# Designing a minibinder for a P-selectin-like protein

Our target is a P-selectin-like protein from Baetidae, possibly a single domain of it.

Target sequence: MCQHGCGAFPISGEHLNLTNLETGVYAVRKDLFNWDNVNSFCASHDLQAITLNSQLEFNLISAQLSAEFWTSARYESGEFVWAENSVLLPINSTLWADAEPDDFLTSNRACVKASPELKLFDDDCRRPLWFACEMPESCYV

Starting binder: QEQQYERQLQQLYEQFEQVQQQAQQQGGQGTQQQQQQLEQLYEQIFRVSRILMQLRKQRREAEGPFGPAARRRRRRRRRRRRRQ

The two are predicted to dock like this:
Amino acid sequence: MCQHGCGAFPISGEHLNLTNLETGVYAVRKDLFNWDNVNSFCASHDLQAITLNSQLEFNLISAQLSAEFWTSARYESGEFVWAENSVLLPINSTLWADAEPDDFLTSNRACVKASPELKLFDDDCRRPLWFACEMPESCYV
Amino acid sequence: QEQQYERQLQQLYEQFEQVQQQAQQQGGQGTQQQQQQLEQLYEQIFRVSRILMQLRKQRREAEGPFGPAARRRRRRRRRRRRRQ
Repeated sequence: MCQHGCGAFPISGEHLNLTNLETGVYAVRKDLFNWDNVNSFCASHDLQAITLNSQLEFNLISAQLSAEFWTSARYESGEFVWAENSVLLPINSTLWADAEPDDFLTSNRACVKASPELKLFDDDCRRPLWFACEMPESCYV
Repeated sequence: QEQQYERQLQQLYEQFEQVQQQAQQQGGQGTQQQQQQLEQLYEQIFRVSRILMQLRKQRREAEGPFGPAARRRRRRRRRRRRRQ
């Protein structure tokens, strides 16, 4: 059992619409939030910003959204990492679009967005985009 | 020219966040006027982002096929083939 609810709702808390997909349970949001606000929003509902673990998951979420959306990944300490447990997003991952990621040593804040063409790009973390939250893996007991 | 658009884009991001916070303080999605402002700001963000993306693409093409990103991508493709 999670330390808090796993997207479970206190009776008095805000209820999010959740979507069950083959790869997990998600809140798919068409609100335009910057990267930091996405992370805060997801965390406030006992969820986390989406980590794209497979092409299947990418396909399923992109079918729910038809525009660019934020993921949990960002450039941090010389590497791109997904927010949960700082899992590495390798520079040679096939999820990156051609010629991505660009050199972002000058920004240190490069955040990772997904495109409708099922590829990852880095972009300015302040850019407002749609997003998805996902139920943490520990909540699937 | 890239720097000018980068600064303009940062200013647009700040304006968008300010209007969005004001709308959230009023509950729900805010007023109809605030939603219209957010839509206009988002359209401006989209336009400036496309210009900036095009300028960056032109810079990369001027660097040619031997730029750092192209060399890394080509080296990875060669290593994959040899290992298969």

Every structure and binding change here is computed by a model, and none is measured.

## Phe16Tyr/Glu17Met/Ile45Leu

We begin with Phe16Tyr/Glu17Met/Ile45Leu, and predicted binding is greatly reduced. In the starting binder, our incumbent, Phe16 rests against the target's Leu32 and Pro128, Ile45 also meets Pro128, and Glu17 only grazes target Asn34. The variant has no reliable placement. This nonpolar patch may resent an added hydroxyl or different branching, but we cannot single out one replacement.

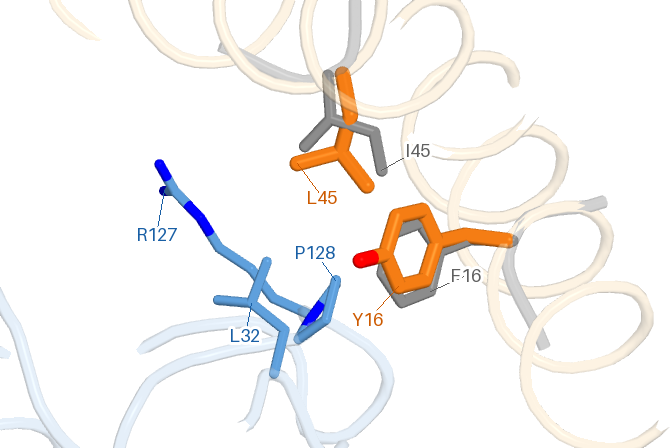
Phe16Tyr and Ile45Leu are overlaid on the earlier pose near Leu32, Arg127 and Pro128, with old side chains gray, new ones orange and target residues blue. These views use one predicted model apiece and draw its polar contacts as dashes; the discussion ignores those that don't recur across predictions.

## Ser49Tyr

Ser49Tyr is computed to be favorable. The serine, on the binder's second helix, scarcely reaches target Arg127. Tyrosine lies against both Asp123 and Arg127 and hydrogen-bonds to them, so the gain plausibly comes from a ring that spans the gap and carries a polar tip. The binder shifts, bringing its Tyr42 onto target Pro128 and giving up the salt bridge from its Glu14 to target Arg126. This becomes the incumbent.

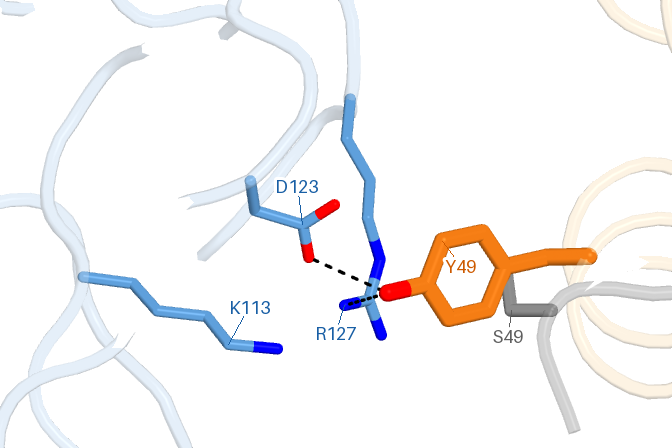
Ser49Tyr is shown with target Lys113, Asp123 and Arg127.

## Phe16Leu/Gln24Ile/Tyr49Trp

With Phe16Leu/Gln24Ile/Tyr49Trp, the modelled interface deteriorates sharply, and no dependable pose emerges. Leucine removes the ring that meets target Leu32 and Pro128, while tryptophan lacks the hydroxyl that suits Asp123 and Arg127. Either could matter more than losing binder Gln24, which only brushes target Phe33, though the effects are not separated.

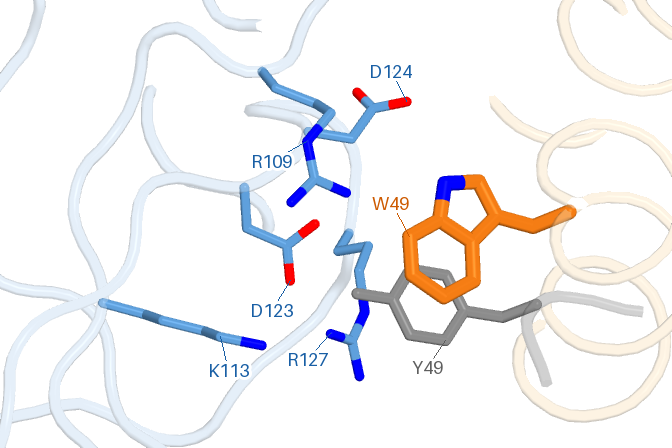
Tyr49Trp is shown among target Arg109, Lys113, Asp123, Asp124 and Arg127.

## Tyr42Lys

Tyr42Lys is far inferior by the score. The incumbent's tyrosine covers target Leu32 and Pro128, whereas the lysine variant cannot be placed with confidence. A flexible, charged chain is probably a poor substitute for a flat ring on this nonpolar surface.

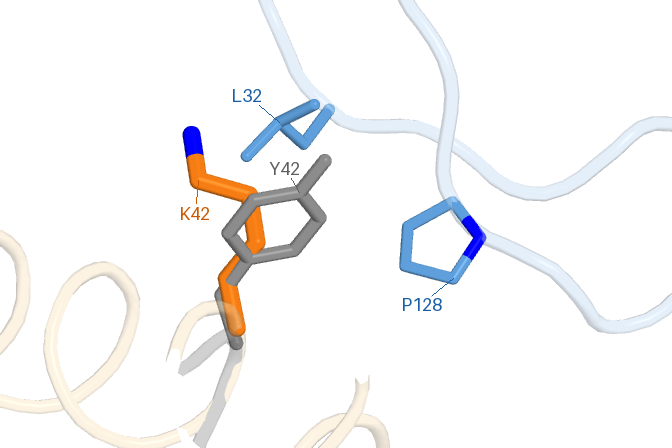
Tyr42Lys is overlaid on the earlier pose beside target Leu32 and Pro128.

## Tyr13Glu/Gln24Asn/Arg60Glu

Predicted affinity is much lower for Tyr13Glu/Gln24Asn/Arg60Glu, and the pose is uncertain. Binder Tyr13 had lain across target Arg126, Arg127 and Pro128, and binder Arg60 had formed a salt bridge with target Asp102. Removing that ring and reversing that charge are both plausible causes, alongside the shortening of the peripheral Gln24.

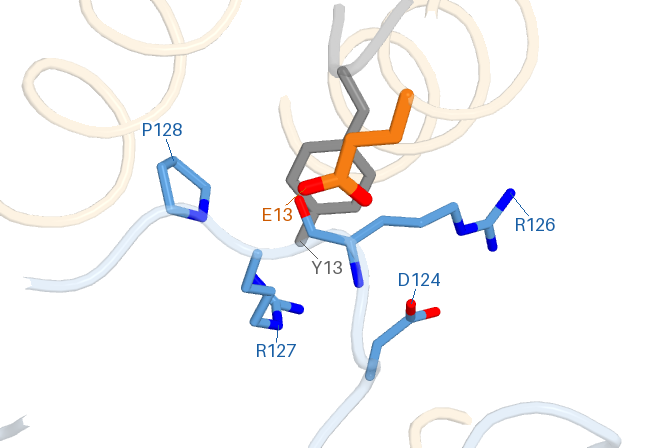
Tyr13Glu is shown with target Asp124, Arg126, Arg127 and Pro128.

## Arg60Gly

Arg60Gly, on its own, is computed to be unfavorable. The salt bridge to target Asp102 disappears, and glycine makes no lasting contact. The binder moves and its Glu17 finds a hydrogen bond to target Asn37, apparently without making up the loss. Glycine may also loosen the helix.

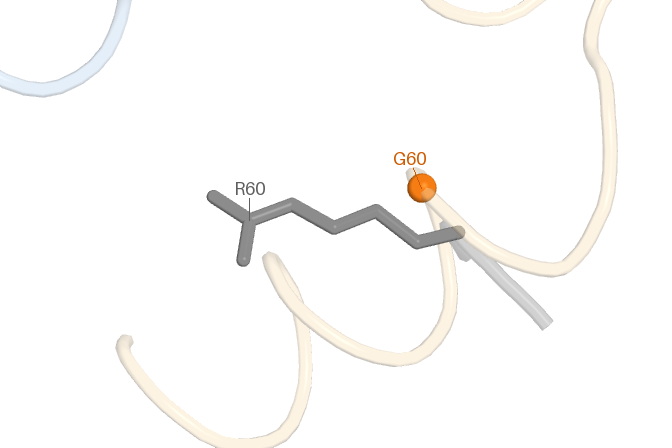
Arg60Gly is shown with the old binder overlaid on the new pose and no target residue close enough to draw.

## Tyr42Trp

For Tyr42Trp, predicted binding is severely reduced. Where tyrosine sat against target Leu32 and Pro128, tryptophan yields no trustworthy pose. Taken with the lysine result, this suggests that the site needs a particular size and shape, and that being aromatic is not enough.

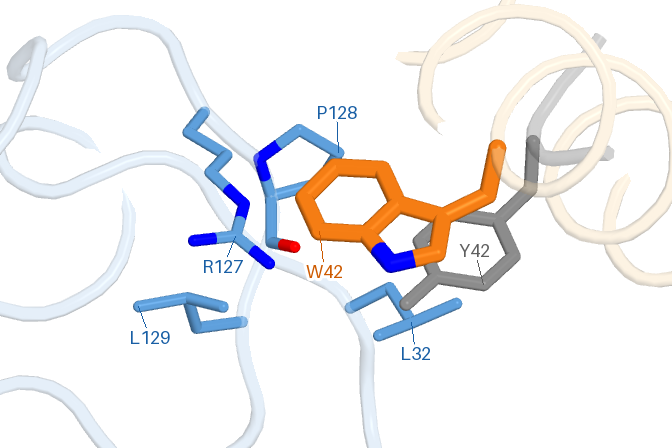
Tyr42Trp is overlaid on the earlier pose near target Leu32, Arg127, Pro128 and Leu129.

## Ala69Val/Arg72Ala/Arg76Leu

The modelled interface improves with Ala69Val/Arg72Ala/Arg76Leu. These positions are on the binder's third helix, and none previously held a stable contact. Now Val69 meets target Asp102 and Leu105, Ala72 meets Phe104 and Leu105, and Leu76 meets Ile91 and Phe104.

Trading long, charged chains for compact, nonpolar ones seems to let the helix settle onto these hydrophobic loop residues. The pose shifts, and binder Arg56 gains a salt bridge to target Asp103. The credit belongs to the set, and all three replacements join the incumbent.

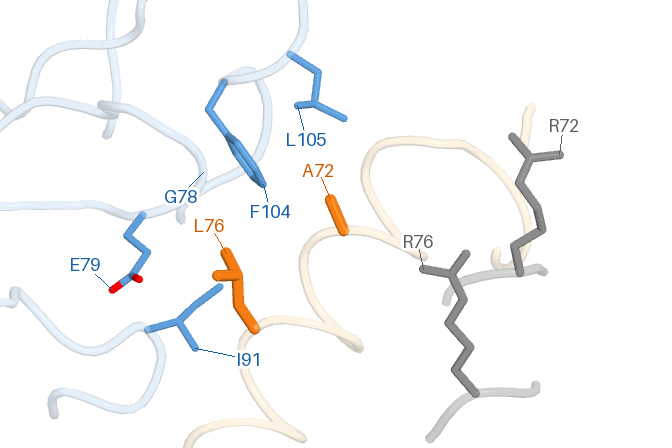
Arg76Leu and Arg72Ala are shown near target Ile91, Phe104 and Leu105, with the old binder overlaid on the new pose.

## Gln20Arg

Gln20Arg comes out far inferior by the score. The binder's glutamine hydrogen-bonds to the backbone of target Leu32 and leans on Phe33. With arginine, the model finds no convincing arrangement, perhaps because the longer, charged chain cannot reproduce that close fit.

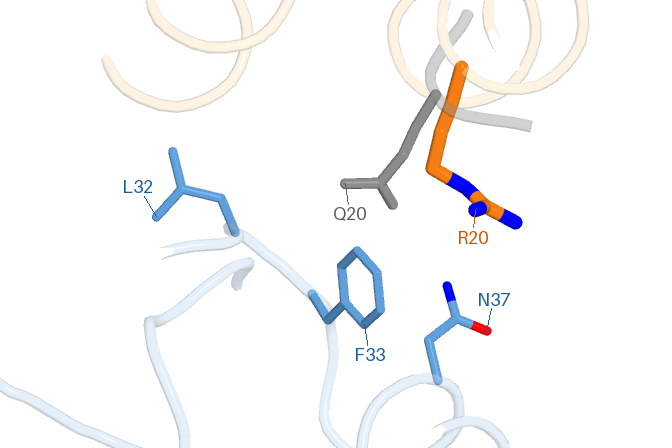
Gln20Arg is overlaid on the earlier pose near target Leu32, Phe33 and Asn37.

## Phe16Tyr/Arg60Asn/Val69Tyr

Phe16Tyr/Arg60Asn/Val69Tyr is computed to be strongly unfavorable, with no secure pose. In the incumbent, Phe16 touches target Pro128, Arg60 pairs with Asp102 and Asp103, and Val69 fits against Asp102 and Leu105. The design adds a hydroxyl at the first site, removes a charge at the second and adds bulk at the third, so any could be responsible.

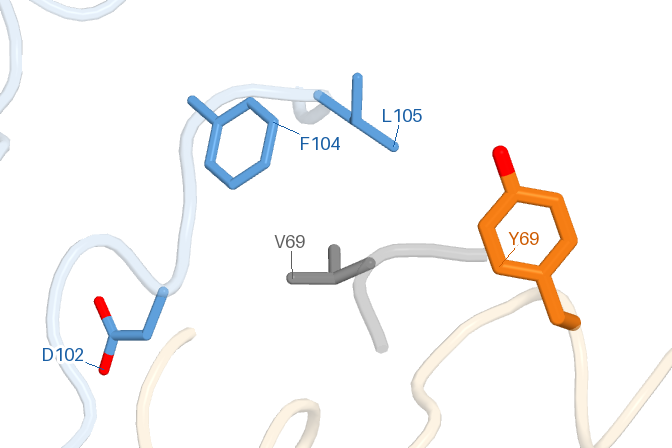
Val69Tyr is overlaid on the earlier pose near target Asp102, Phe104 and Leu105.

## Arg80Gln

Predicted affinity is higher with Arg80Gln. The binder's arginine had a salt bridge to target Glu79 and touched Leu88. Glutamine holds Glu79 through a hydrogen bond, nestles against Leu88, Pro90 and Ile91, and bonds to the Ile91 backbone. Notice that we give up a salt bridge: a shorter, neutral amide seems to fit this largely nonpolar spot better. Binder Arg73 also rearranges, leaving target Ile91 and gaining Pro101. We carry Gln80 forward.

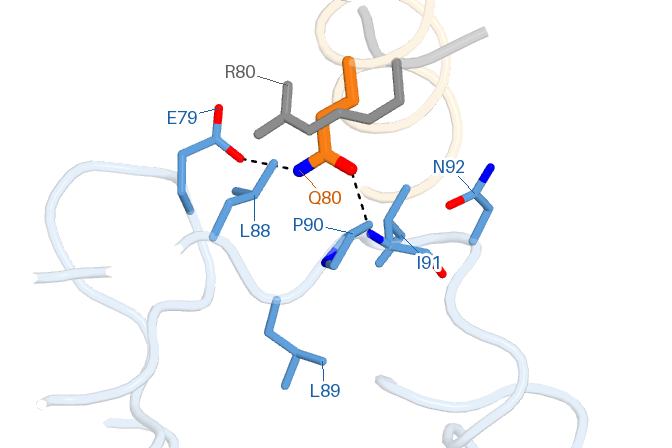
Arg80Gln is shown with target Glu79, Leu88, Pro90 and Ile91.

## Gln20Arg

When Gln20Arg is applied to this incumbent, predicted binding is again greatly reduced. The contacts with target Leu32 and Phe33 vanish, and the arginine ends up against target Arg127, positive beside positive. The binder shifts, and its Arg56 loses the salt bridge to target Asp103. The lost backbone bond and the repulsion probably both contribute.

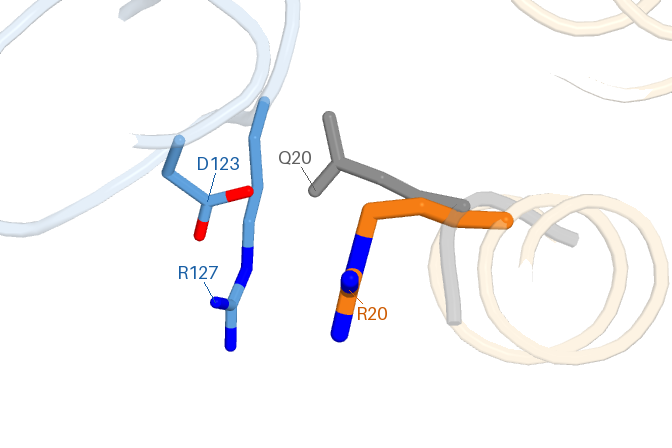
Gln20Arg is shown near target Asp123 and Arg127, with the old binder overlaid on the new pose.

## Arg60Lys

Arg60Lys leaves predicted binding essentially unchanged. Lysine preserves the salt bridge, packing and backbone hydrogen bond with target Asp102, although the bridge to Asp103 goes and binder Leu76 slips off target Phe104. A long, positive side chain appears to be what counts here. The incumbent keeps arginine.

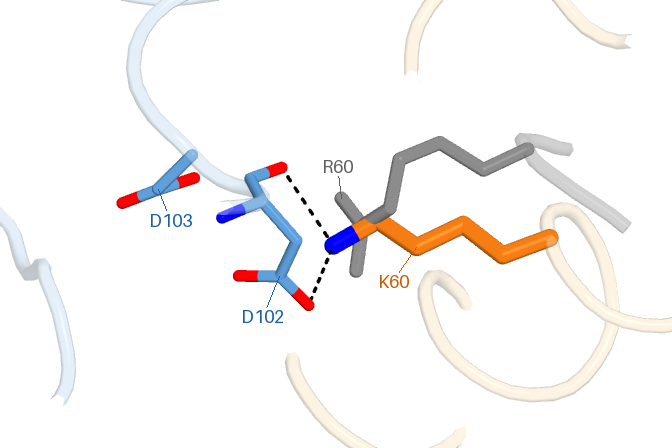
Arg60Lys is shown with target Asp102 and Asp103.

## Phe46Ile/Arg60Glu/Arg73Ala

Under Phe46Ile/Arg60Glu/Arg73Ala, the modelled interface deteriorates. Binder Glu60 puts negative charge beside target Asp102. Ala73 gives up arginine's hydrogen bonds to the backbone of target Ala99 and Pro101, along with its packing on Pro101 and Phe104. Ile46 loses only a glancing contact with target Arg127. The changes at 60 and 73 look the likelier causes, but neither is isolated.

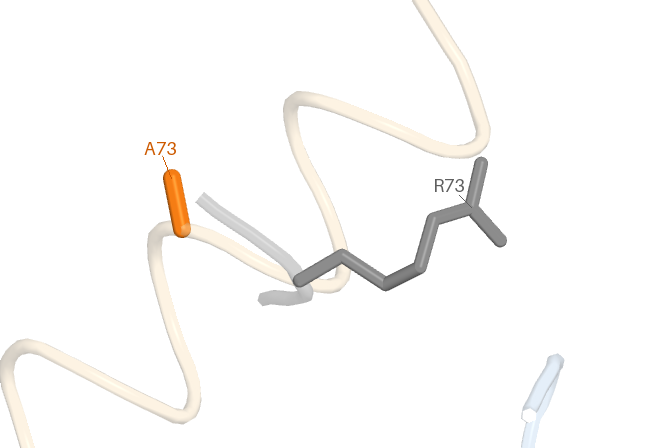
Arg73Ala is shown with the old binder overlaid on the new pose and no target residue within drawing range.

## Arg71Gln/Arg77Tyr/Arg81His

Arg71Gln/Arg77Tyr/Arg81His is superior by the score. Binder Tyr77 keeps the contact arginine had with target Ile91 and extends it to Asn92. His81 hydrogen-bonds to that same Asn92, where its predecessor had no regular partner. Position 71 stays unengaged. Wider coverage of this loop may explain the gain, though we cannot apportion it, and all three enter the incumbent.

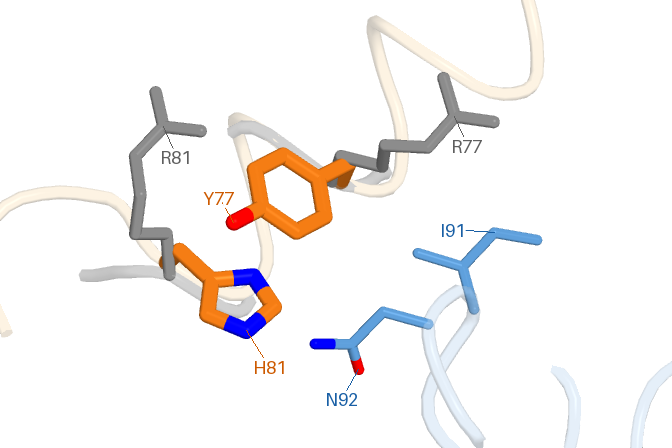
Arg77Tyr and Arg81His are shown with target Ile91 and Asn92.

## Gln4Arg

With Gln4Arg, predicted affinity is about the same. Neither side chain, near the start of the binder's first helix, holds on to the target, which fits the neutral result. The incumbent keeps glutamine.

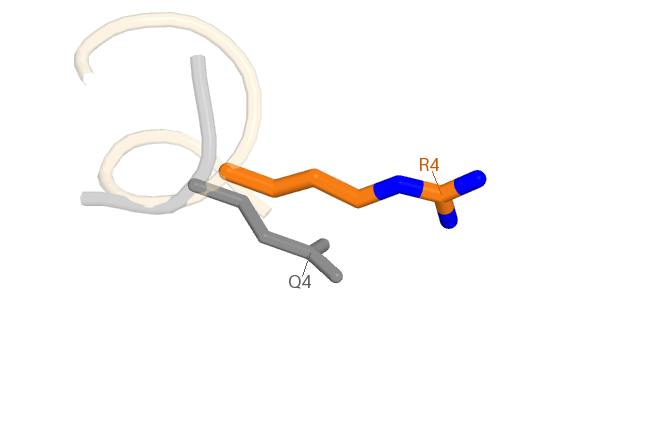
Gln4Arg is shown with no target residue near enough to draw.

## The resulting binder

The best design carries Ser49Tyr/Ala69Val/Arg71Gln/Arg72Ala/Arg76Leu/Arg77Tyr/Arg80Gln/Arg81His. Its predicted binding is greatly improved over the start, and its interface is modelled with confidence.

Its sequence: QEQQYERQLQQLYEQFEQVQQQAQQQGGQGTQQQQQQLEQLYEQIFRVYRILMQLRKQRREAEGPFGPVAQARRRLYRRQHRRQ

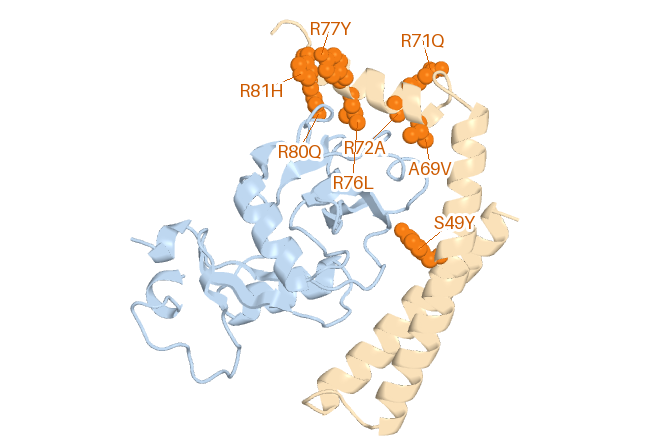
The whole complex is shown with the target pale blue, the binder pale orange and side chains that differ from the start as orange spheres.

## What this target wants

Around target Leu32 and Pro128, the predictions favor the binder's aromatic Tyr13, Phe16 and Tyr42, although only position 42 is tested alone. They favor the neutral amide of Gln20 against the Leu32 backbone, and Tyr49 reaching target Lys113, Asp123 and Arg127.

At the target's acidic Asp102 and Asp103, they favor positive charge, from binder Arg56 and either arginine or lysine at 60. Along the third helix, they favor nonpolar Val69, Ala72 and Leu76 as a group, facing the target's Ile91 and the loop bearing Phe104 and Leu105. Beside them, binder Arg73 bonds to the target backbone, Gln80 fits between target Glu79 and Ile91, and Tyr77 and His81 engage Asn92.

The predictions argue against arginine at binder position 20, lysine or tryptophan at 42, and giving up the positive charge at 60. They favor keeping arginine where it has a suitable partner, and compact, uncharged side chains where the target is hydrophobic.